# Nanobody variants against a PadR protein

The target is the transcription regulator PadR N-terminal domain-containing protein from Veillonellaceae.

Target sequence: MDELVTKNQWKRLLTATFILELLLESDSYGNKLEKDIHARTKKIYKPNPNELYPVLRLMEERGFVKSQWDSPDKRSKRIYQIMDTGREAYPYMKDKVLEWVERFEKFITAVRDAFSK

Starting nanobody, numbered sequentially along its chain: EVQLVESGGGVVQPGGSLRLSCAASGFSDSTYWFYWYRQAAGIERELIARIFTNGNADYVDSVKGRFTISRDNSENTMYLQMNSLRAEDTGLYYCAAFEPREDQNLDEDYWGQGTLVTVSS

Predicted starting complex, target first:
Amino acid sequence: MDELVTKNQWKRLLTATFILELLLESDSYGNKLEKDIHARTKKIYKPNPNELYPVLRLMEERGFVKSQWDSPDKRSKRIYQIMDTGREAYPYMKDKVLEWVERFEKFITAVRDAFSK
Amino acid sequence: EVQLVESGGGVVQPGGSLRLSCAASGFSDSTYWFYWYRQAAGIERELIARIFTNGNADYVDSVKGRFTISRDNSENTMYLQMNSLRAEDTGLYYCAAFEPREDQNLDEDYWGQGTLVTVSS
Repeated sequence: MDELVTKNQWKRLLTATFILELLLESDSYGNKLEKDIHARTKKIYKPNPNELYPVLRLMEERGFVKSQWDSPDKRSKRIYQIMDTGREAYPYMKDKVLEWVERFEKFITAVRDAFSK
Repeated sequence: EVQLVESGGGVVQPGGSLRLSCAASGFSDSTYWFYWYRQAAGIERELIARIFTNGNADYVDSVKGRFTISRDNSENTMYLQMNSLRAEDTGLYYCAAFEPREDQNLDEDYWGQGTLVTVSS
């Protein structure tokens, strides 16, 4: 495979896909999304704020999600909602994530076999 | 494989109008989402309007009511009608597209080369 995926591109796709999955369940905000992704991955993966908030901004720019403050006070929580366009895109993003997971599983197995003997 | 070509830029007086076009080729169907961005000198490129497959569109506040985005799915062409132009609208205008069913990288779009709009008094 001549195309390289950077670690950042994979993490962004994975994070965005989890965000859509969680927002399909209920509206949410940044801290809760971070916590819920951590729990959903059995505490293996937790996007830090420097990873999470740029992804949320990009998803809003693309039209996957929209956001508003939960009150006029700037100290309130910014609430994110999935848009219909995000609902439409989610299954394709999920399929892409699973496709990459399959590739990683094959690679990890091959490396383990090569060095475990 | 996907190519986007902007056209319709030019020089116009304040209060004038321009219509930008973005011709797209290499798409297999009309499921793409289209965007207009602009970049003024010394400023990061900004999204100003977007239009989804079903024709729904939205805009940033600074252009709302003055600019209208539209698409012709039969020709894979997107348009930006710009009315009541102001000096701050001066910049390089880019069209972009995102294929929600196929694109793996949220940071990368298909981009055109840009078309220059100059609003001068």

All structures and binding outcomes here are computational predictions, and none comes from an assay.

## Mutant 1

Q: The binder's Arg101 rests against and hydrogen-bonds to target Tyr92, while its Leu106 contacts target Leu58 and Phe64 and makes a backbone hydrogen bond to Arg62. What do R101F and L106S do?

A: Predicted affinity is far lower, so the start remains the running best. No reliable pose emerges. Serine probably gives up hydrophobic contact and phenylalanine cannot form arginine's hydrogen bond, but either swap could be responsible.

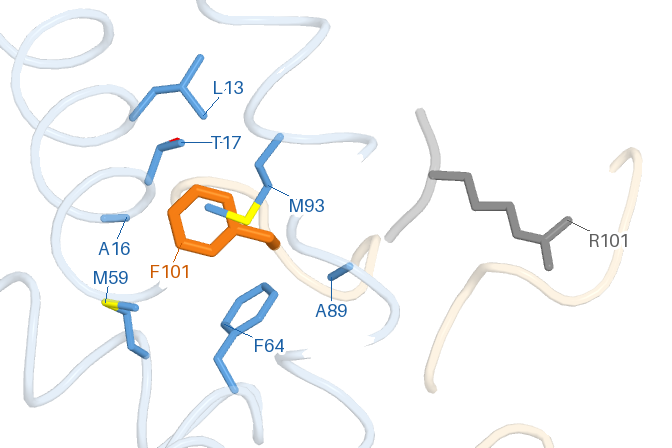
R101F laid onto the earlier pose near target Phe64, Ala89 and Met93, with the old side chain gray, the new one orange and target residues blue. In every panel, a dashed line is a polar contact in that particular model; the discussion ignores those that don't recur across predictions.

## Mutant 2

Q: Binder Glu99 has no stable contact, and Glu108 only grazes target Gln9. How do E99N and E108N fare?

A: The pair is predicted to be helpful and becomes the running best. Asn99 brushes target Lys96, and Asn108 hydrogen-bonds to target Arg62. Shedding negative charge may suit this loop, CDR3, though neither swap is tested alone.

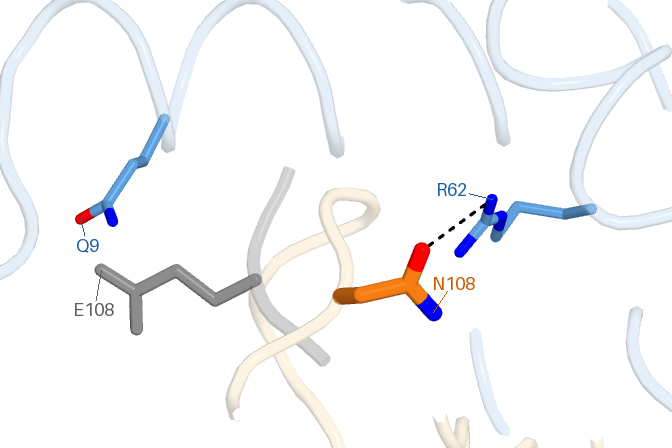
E108N beside target Gln9 and Arg62.

## Mutant 3

Q: Binder Asp107 forms a salt bridge with target Arg12 and leans on Leu58. What follows from D107G?

A: The swap is expected to reduce affinity and is dropped. Glycine hardly reaches either partner. Binder Asn105 gains a backbone hydrogen bond to target Arg12, while binder Arg101 loses its bond to target Tyr92. Removing the side chain may leave a gap and loosen the loop.

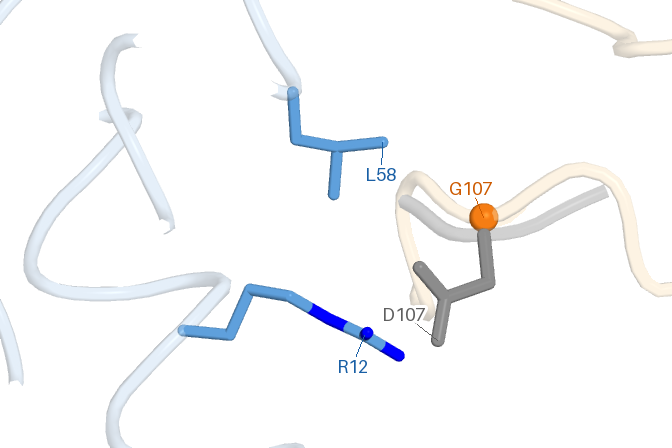
D107G with target Arg12 and Leu58.

## Mutant 4

Q: Binder Phe98 lies against target Arg62 and Phe64, and binder Asp103 makes a backbone hydrogen bond to target Lys96. What about F98D with D103Q?

A: The predicted effect is strongly negative, and neither is kept. Without a dependable pose, the cause is uncertain. A plausible one is the cost of burying a charge where an aromatic ring sat.

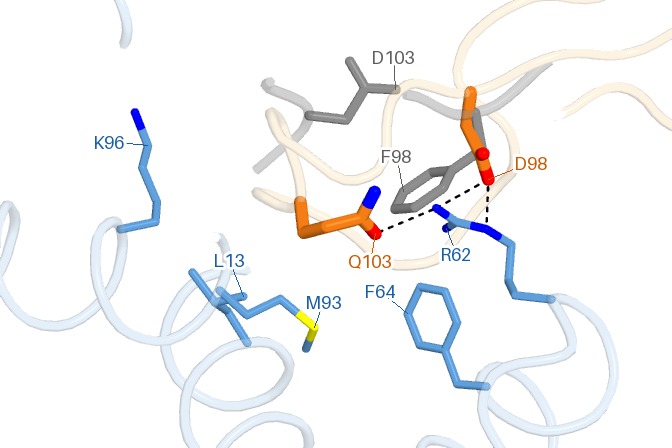
F98D and D103Q near target Arg62, Phe64 and Lys96.

## Mutant 5

Q: Asp29, in the binder's CDR1, makes no lasting contact with the target. Does D29I matter?

A: It is predicted to boost binding and joins the running best. Ile29 has no stable contact either. Elsewhere, binder Leu106 gains contact with target Ala16, and binder Arg101 loses its hydrogen bond to target Tyr92. These contacts do not clearly explain the gain.

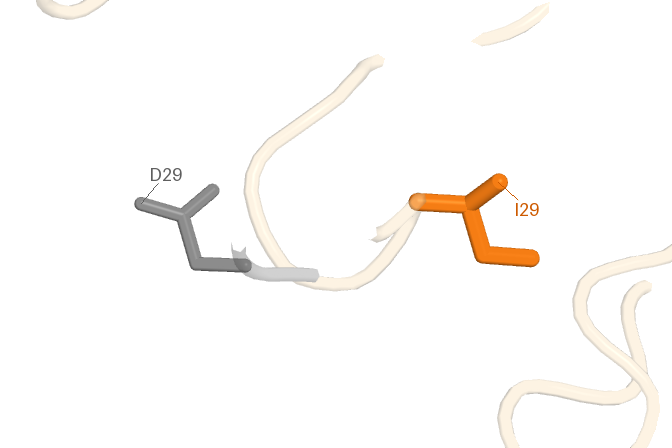
D29I, with the old binder laid onto the new pose and no target residue close enough to draw.

## Mutant 6

Q: Binder Trp33 covers target Arg62, Phe64 and Thr85, while binder Asn108 now only skims Arg62. What happens with W33G and N108W?

A: Together they are predicted to be very harmful and are discarded. Gly33 loses contact, and Trp108 lies against target Arg62. Binder Pro100 meets target Thr85, Glu88 and Ala89, but binder Phe52 leaves target Met83 and Thr85, and binder Tyr37 loses its bond to Arg62. Losing the large ring at 33 may rearrange this patch.

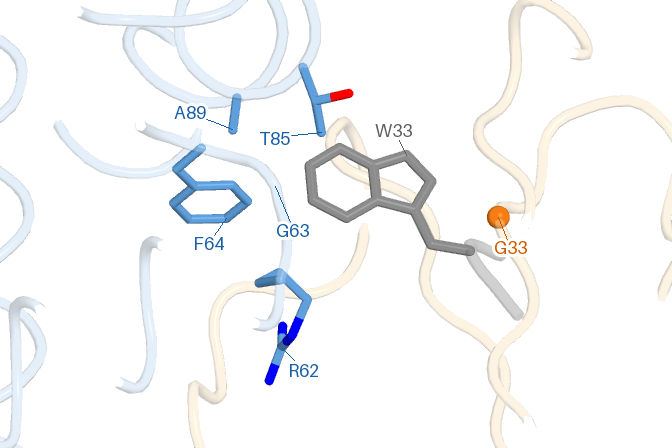
W33G facing target Arg62, Phe64 and Thr85.

## Mutant 7

Q: Binder Phe34 has no consistent target contact, and Asp103 just brushes target Leu13. What comes of F34L and D103N?

A: Predicted affinity is higher, and both enter the running best. Neither new residue holds a target contact, so the interface offers no direct explanation. An effect on loop shape or charge is possible.

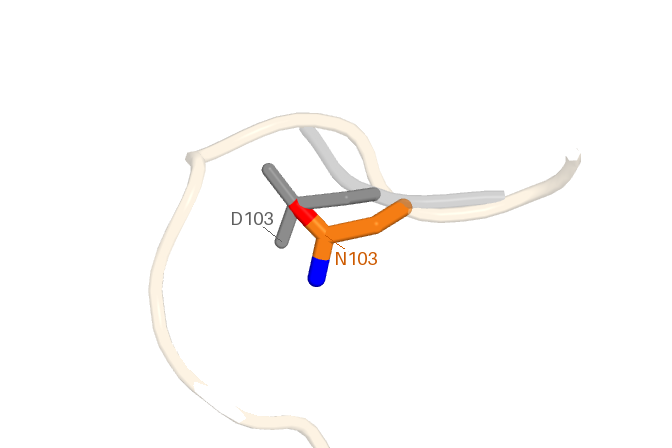
D103N, with no target residue near enough to show.

## Mutant 8

Q: Binder Phe98, at the base of CDR3, still sits against target Arg62 and Phe64. What does F98E do alone?

A: It is expected to reduce affinity sharply, so Phe98 stays. The model finds no convincing pose. Although glutamate could in principle pair with arginine, this site seems to need a nonpolar ring more than an opposite charge.

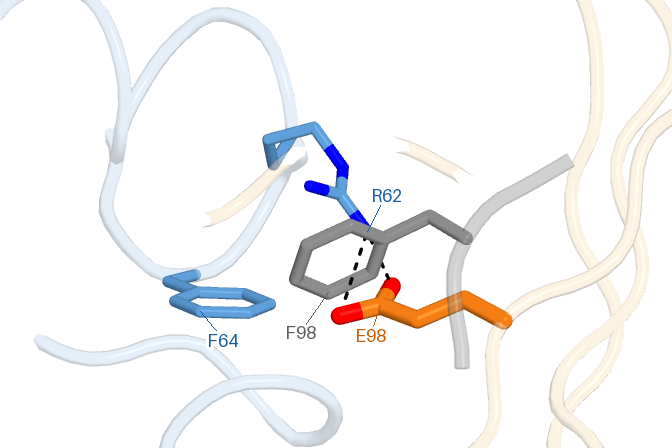
F98E beside target Arg62 and Phe64.

## Mutant 9

Q: Binder Phe52, in CDR2, contacts target Gly63, Met83 and Thr85, and binder Phe98 contacts target Arg62 and Phe64. How do F52N and F98W fare?

A: They are predicted to diminish binding greatly and are set aside. Trp98 keeps both partners, but Asn52 keeps none. Binder Trp33 leaves target Phe64, and binder Tyr35 and Tyr37 lose hydrogen bonds to target Arg62. Lost packing at 52, crowding at 98 or both could be the cause.

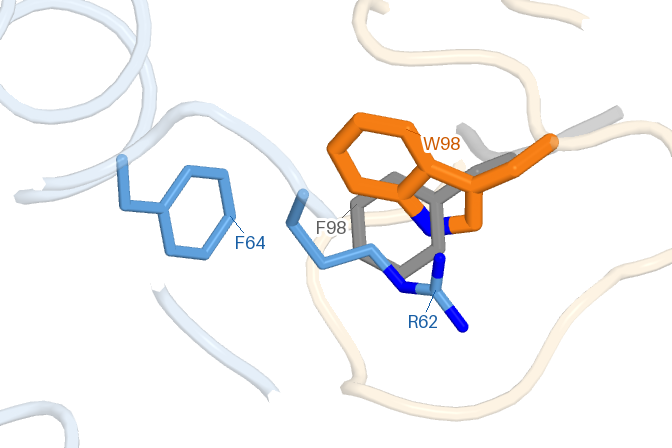
F98W with target Arg62 and Phe64.

## Mutant 10

Q: Binder Trp33 spans target Arg62, Phe64, Thr85 and Ala89. What is the effect of W33F?

A: The predicted effect is negative, and tryptophan stays. Phe33 reaches only target Thr85, although binder Pro100 and Leu106 pick up target Phe64 and Met59, respectively. A single ring appears too small to cover the patch.

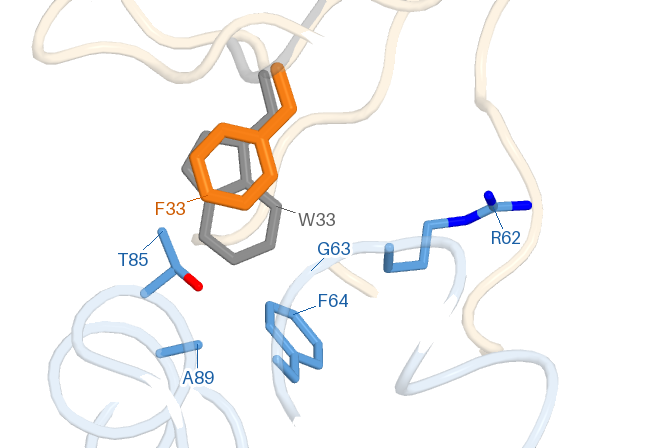
W33F near target Arg62, Phe64, Thr85 and Ala89.

## Mutant 11

Q: Binder Trp33 covers that same patch, and binder Arg50 hydrogen-bonds to the backbone of target Glu60 and Glu61. What do W33I and R50W bring?

A: Predicted affinity is much lower, and the running best stands. The pose shifts, with Ile33 touching only target Arg62 and Trp50 resting on target Glu61. Binder Tyr35 rearranges its hydrogen bonds, and binder Tyr37 lets go of Glu61. Reduced coverage and the loss of arginine's bonds may both contribute.

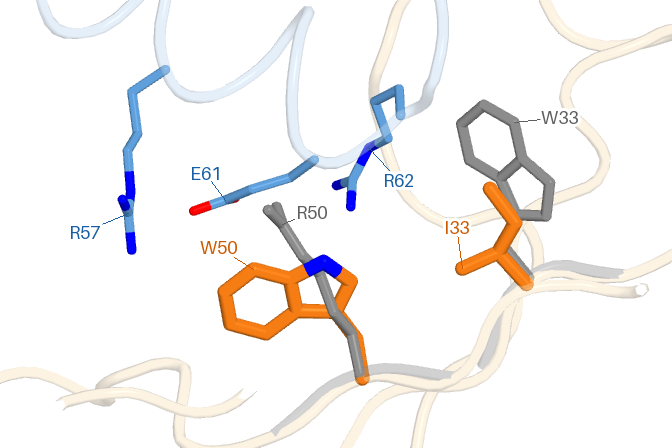
W33I and R50W near target Arg57, Glu61 and Arg62, with the old binder laid onto the new pose.

## Mutant 12

Q: Binder Gln104 touches and hydrogen-bonds to target Trp100, and binder Asn108 hydrogen-bonds to target Arg62. What about Q104D with N108L?

A: The pair is predicted to be harmless but offers no clear gain and is not kept. Asp104 forms a salt bridge with target Lys96, and Leu108 rests on target Arg62. The new contacts may replace the old, or the two swaps may offset each other.

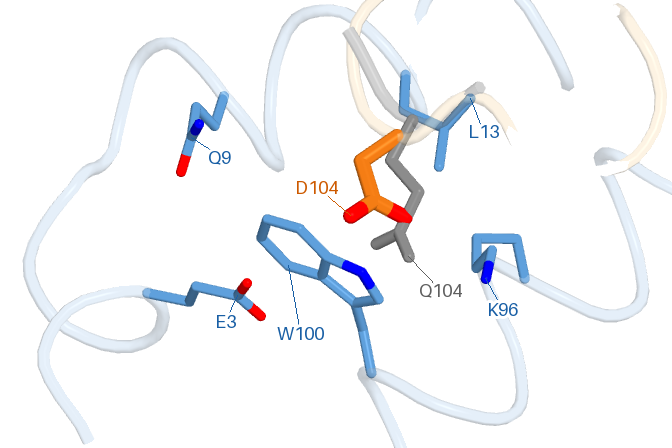
Q104D among target Gln9, Lys96 and Trp100.

## Mutant 13

Q: Binder Asp107 is salt-bridged to target Arg12. How does D107M fare?

A: Predicted affinity is about the same, and Asp107 stays. Methionine lies against target Leu58, and binder Leu106 adds contact with target Met59. Hydrophobic packing apparently can stand in for the salt bridge, whereas glycine supplies neither.

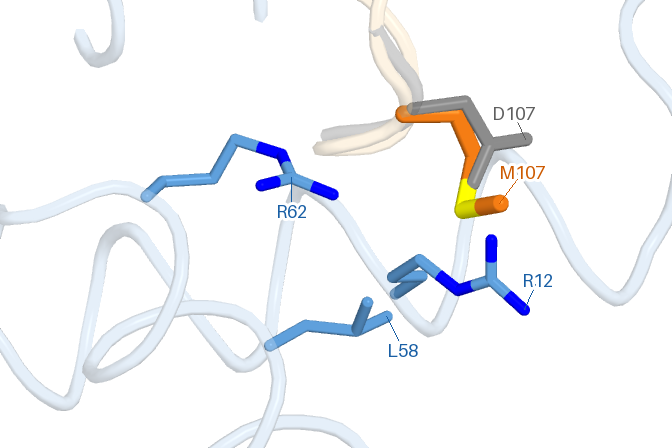
D107M with target Arg12, Leu58 and Arg62.

## Mutant 14

Q: Binder Phe52 lies across target Gly63, Met83 and Thr85. What does F52S do?

A: This swap is predicted to be very harmful and is dropped. Ser52 makes no stable contact, and binder Trp33 loses its packing against target Arg62. The ring at 52 probably both covers its own patch and supports the tryptophan.

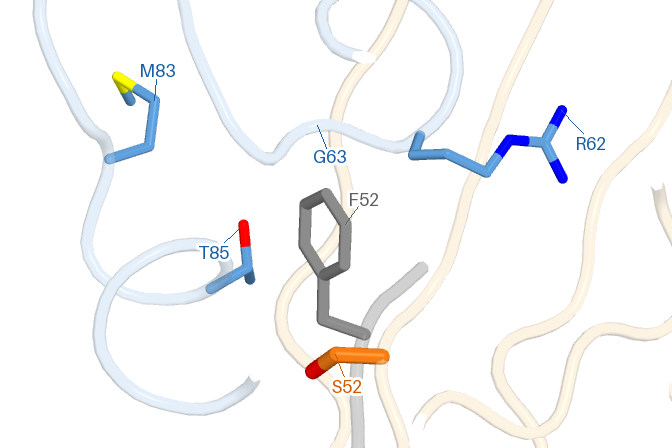
F52S facing target Gly63, Met83 and Thr85.

## Mutant 15

Q: Binder Arg101 contacts and hydrogen-bonds to target Tyr92, and binder Glu102 forms a salt bridge with target Lys96. What follows from R101D and E102Y?

A: They are expected to reduce affinity severely, and neither is carried forward. No trustworthy pose results. Reversing one charge and removing another may undo the loop's hold on this target helix, though their shares are unknown.

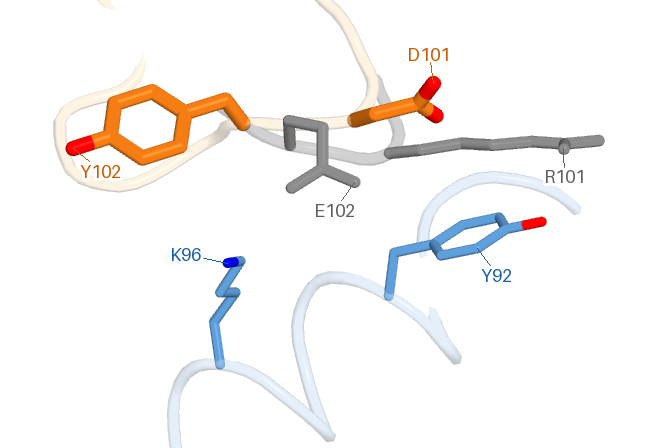
R101D and E102Y beside target Tyr92 and Lys96.

## Mutant 16

Q: Binder Trp33 and Phe98 both contact target Arg62 and Phe64, with the tryptophan also reaching Thr85 and Ala89. What happens with W33N and F98D?

A: The predicted effect is heavily negative, so both rings stay. Asn33 merely grazes target Arg62 and Thr85, and Asp98 grazes Arg62. Binder Arg101 gains a salt bridge to target Glu88, but that seems a poor substitute for broad aromatic packing.

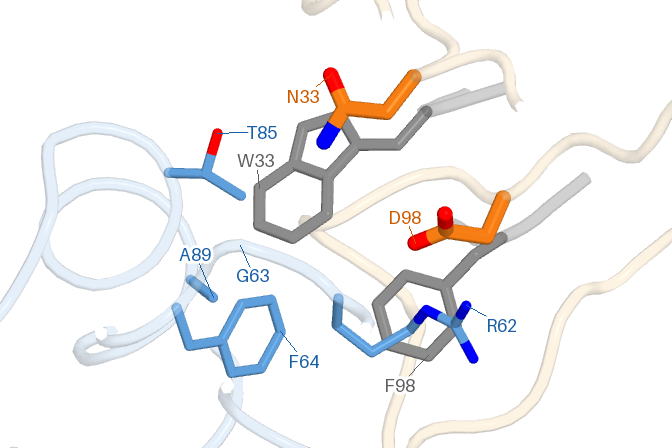
W33N and F98D near target Arg62, Phe64 and Thr85.

## Mutant 17

Q: Binder Tyr35 rests on target Arg62 and hydrogen-bonds to its backbone. Does Y35F change anything?

A: The predicted effect is roughly neutral, and the running best keeps tyrosine. Phe35 loses the hydrogen bond but retains the packing, suggesting that the hydroxyl contributes little.

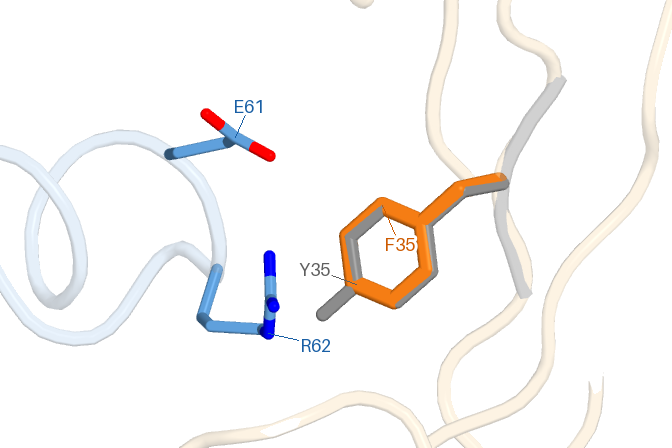
Y35F with target Glu61 and Arg62.

## Mutant 18

Q: Binder Arg101 and Gln104 touch and hydrogen-bond to target Tyr92 and Trp100, respectively. How do R101L and Q104W fare?

A: The pair is predicted to diminish binding substantially and is not adopted. Leu101 still contacts target Tyr92, and Trp104 meets target Val5 and Trp100, but both hydrogen bonds vanish, and binder Phe52 leaves target Met83. Lost polarity at 101 or excess bulk at 104 may be responsible.

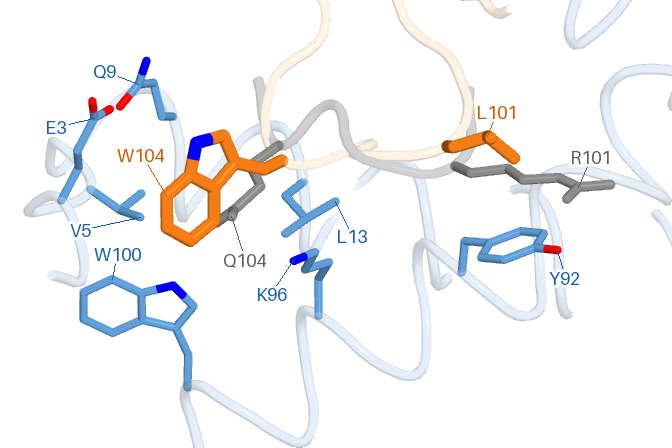
R101L and Q104W near target Val5, Tyr92 and Trp100.

## What this target wants

Mutant 7 is the best overall, carrying D29I, F34L, E99N, D103N and E108N. Its predicted affinity is far higher than the start's, and its interface is modelled with confidence.

Final sequence: EVQLVESGGGVVQPGGSLRLSCAASGFSISTYWLYWYRQAAGIERELIARIFTNGNADYVDSVKGRFTISRDNSENTMYLQMNSLRAEDTGLYYCAAFNPRENQNLDNDYWGQGTLVTVSS

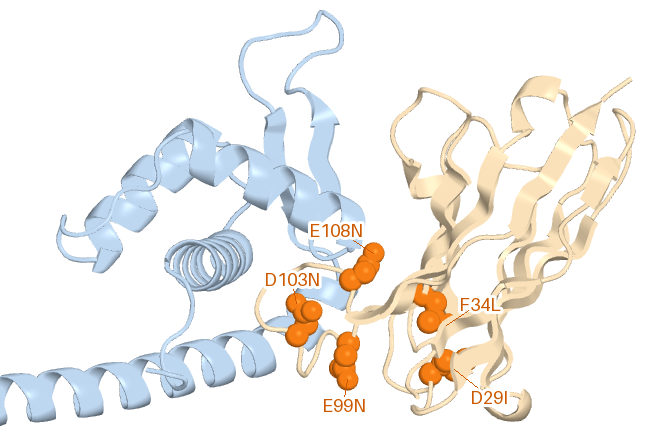
The final complex, with the target pale blue, the binder pale orange and side chains that differ from the start as orange spheres.

The predictions favor aromatic binder residues around target Arg62, Gly63, Phe64 and Thr85. Tryptophan at 33 and phenylalanine at 52 and 98 are each supported by a single swap. Beside them, binder position 35 accepts either tyrosine or phenylalanine, while binder Tyr37 and Arg50 supply hydrogen bonds along target Glu60 to Arg62.

In CDR3, the predictions favor keeping Arg101 against target Tyr92, Glu102 against target Lys96, and hydrophobic Leu106 against target Ala16, Leu58 and Phe64, although that evidence comes from paired swaps. Binder position 107 can use either a salt bridge or hydrophobic packing. Every improved mutant removes at least one acidic residue with little or no target contact, a pattern whose cause remains uncertain.

The changes to avoid, on these predictions, are shrinking the rings at 33 or 52, placing an acid at 98, putting glycine at 107 and, more tentatively, replacing Arg50 or Arg101.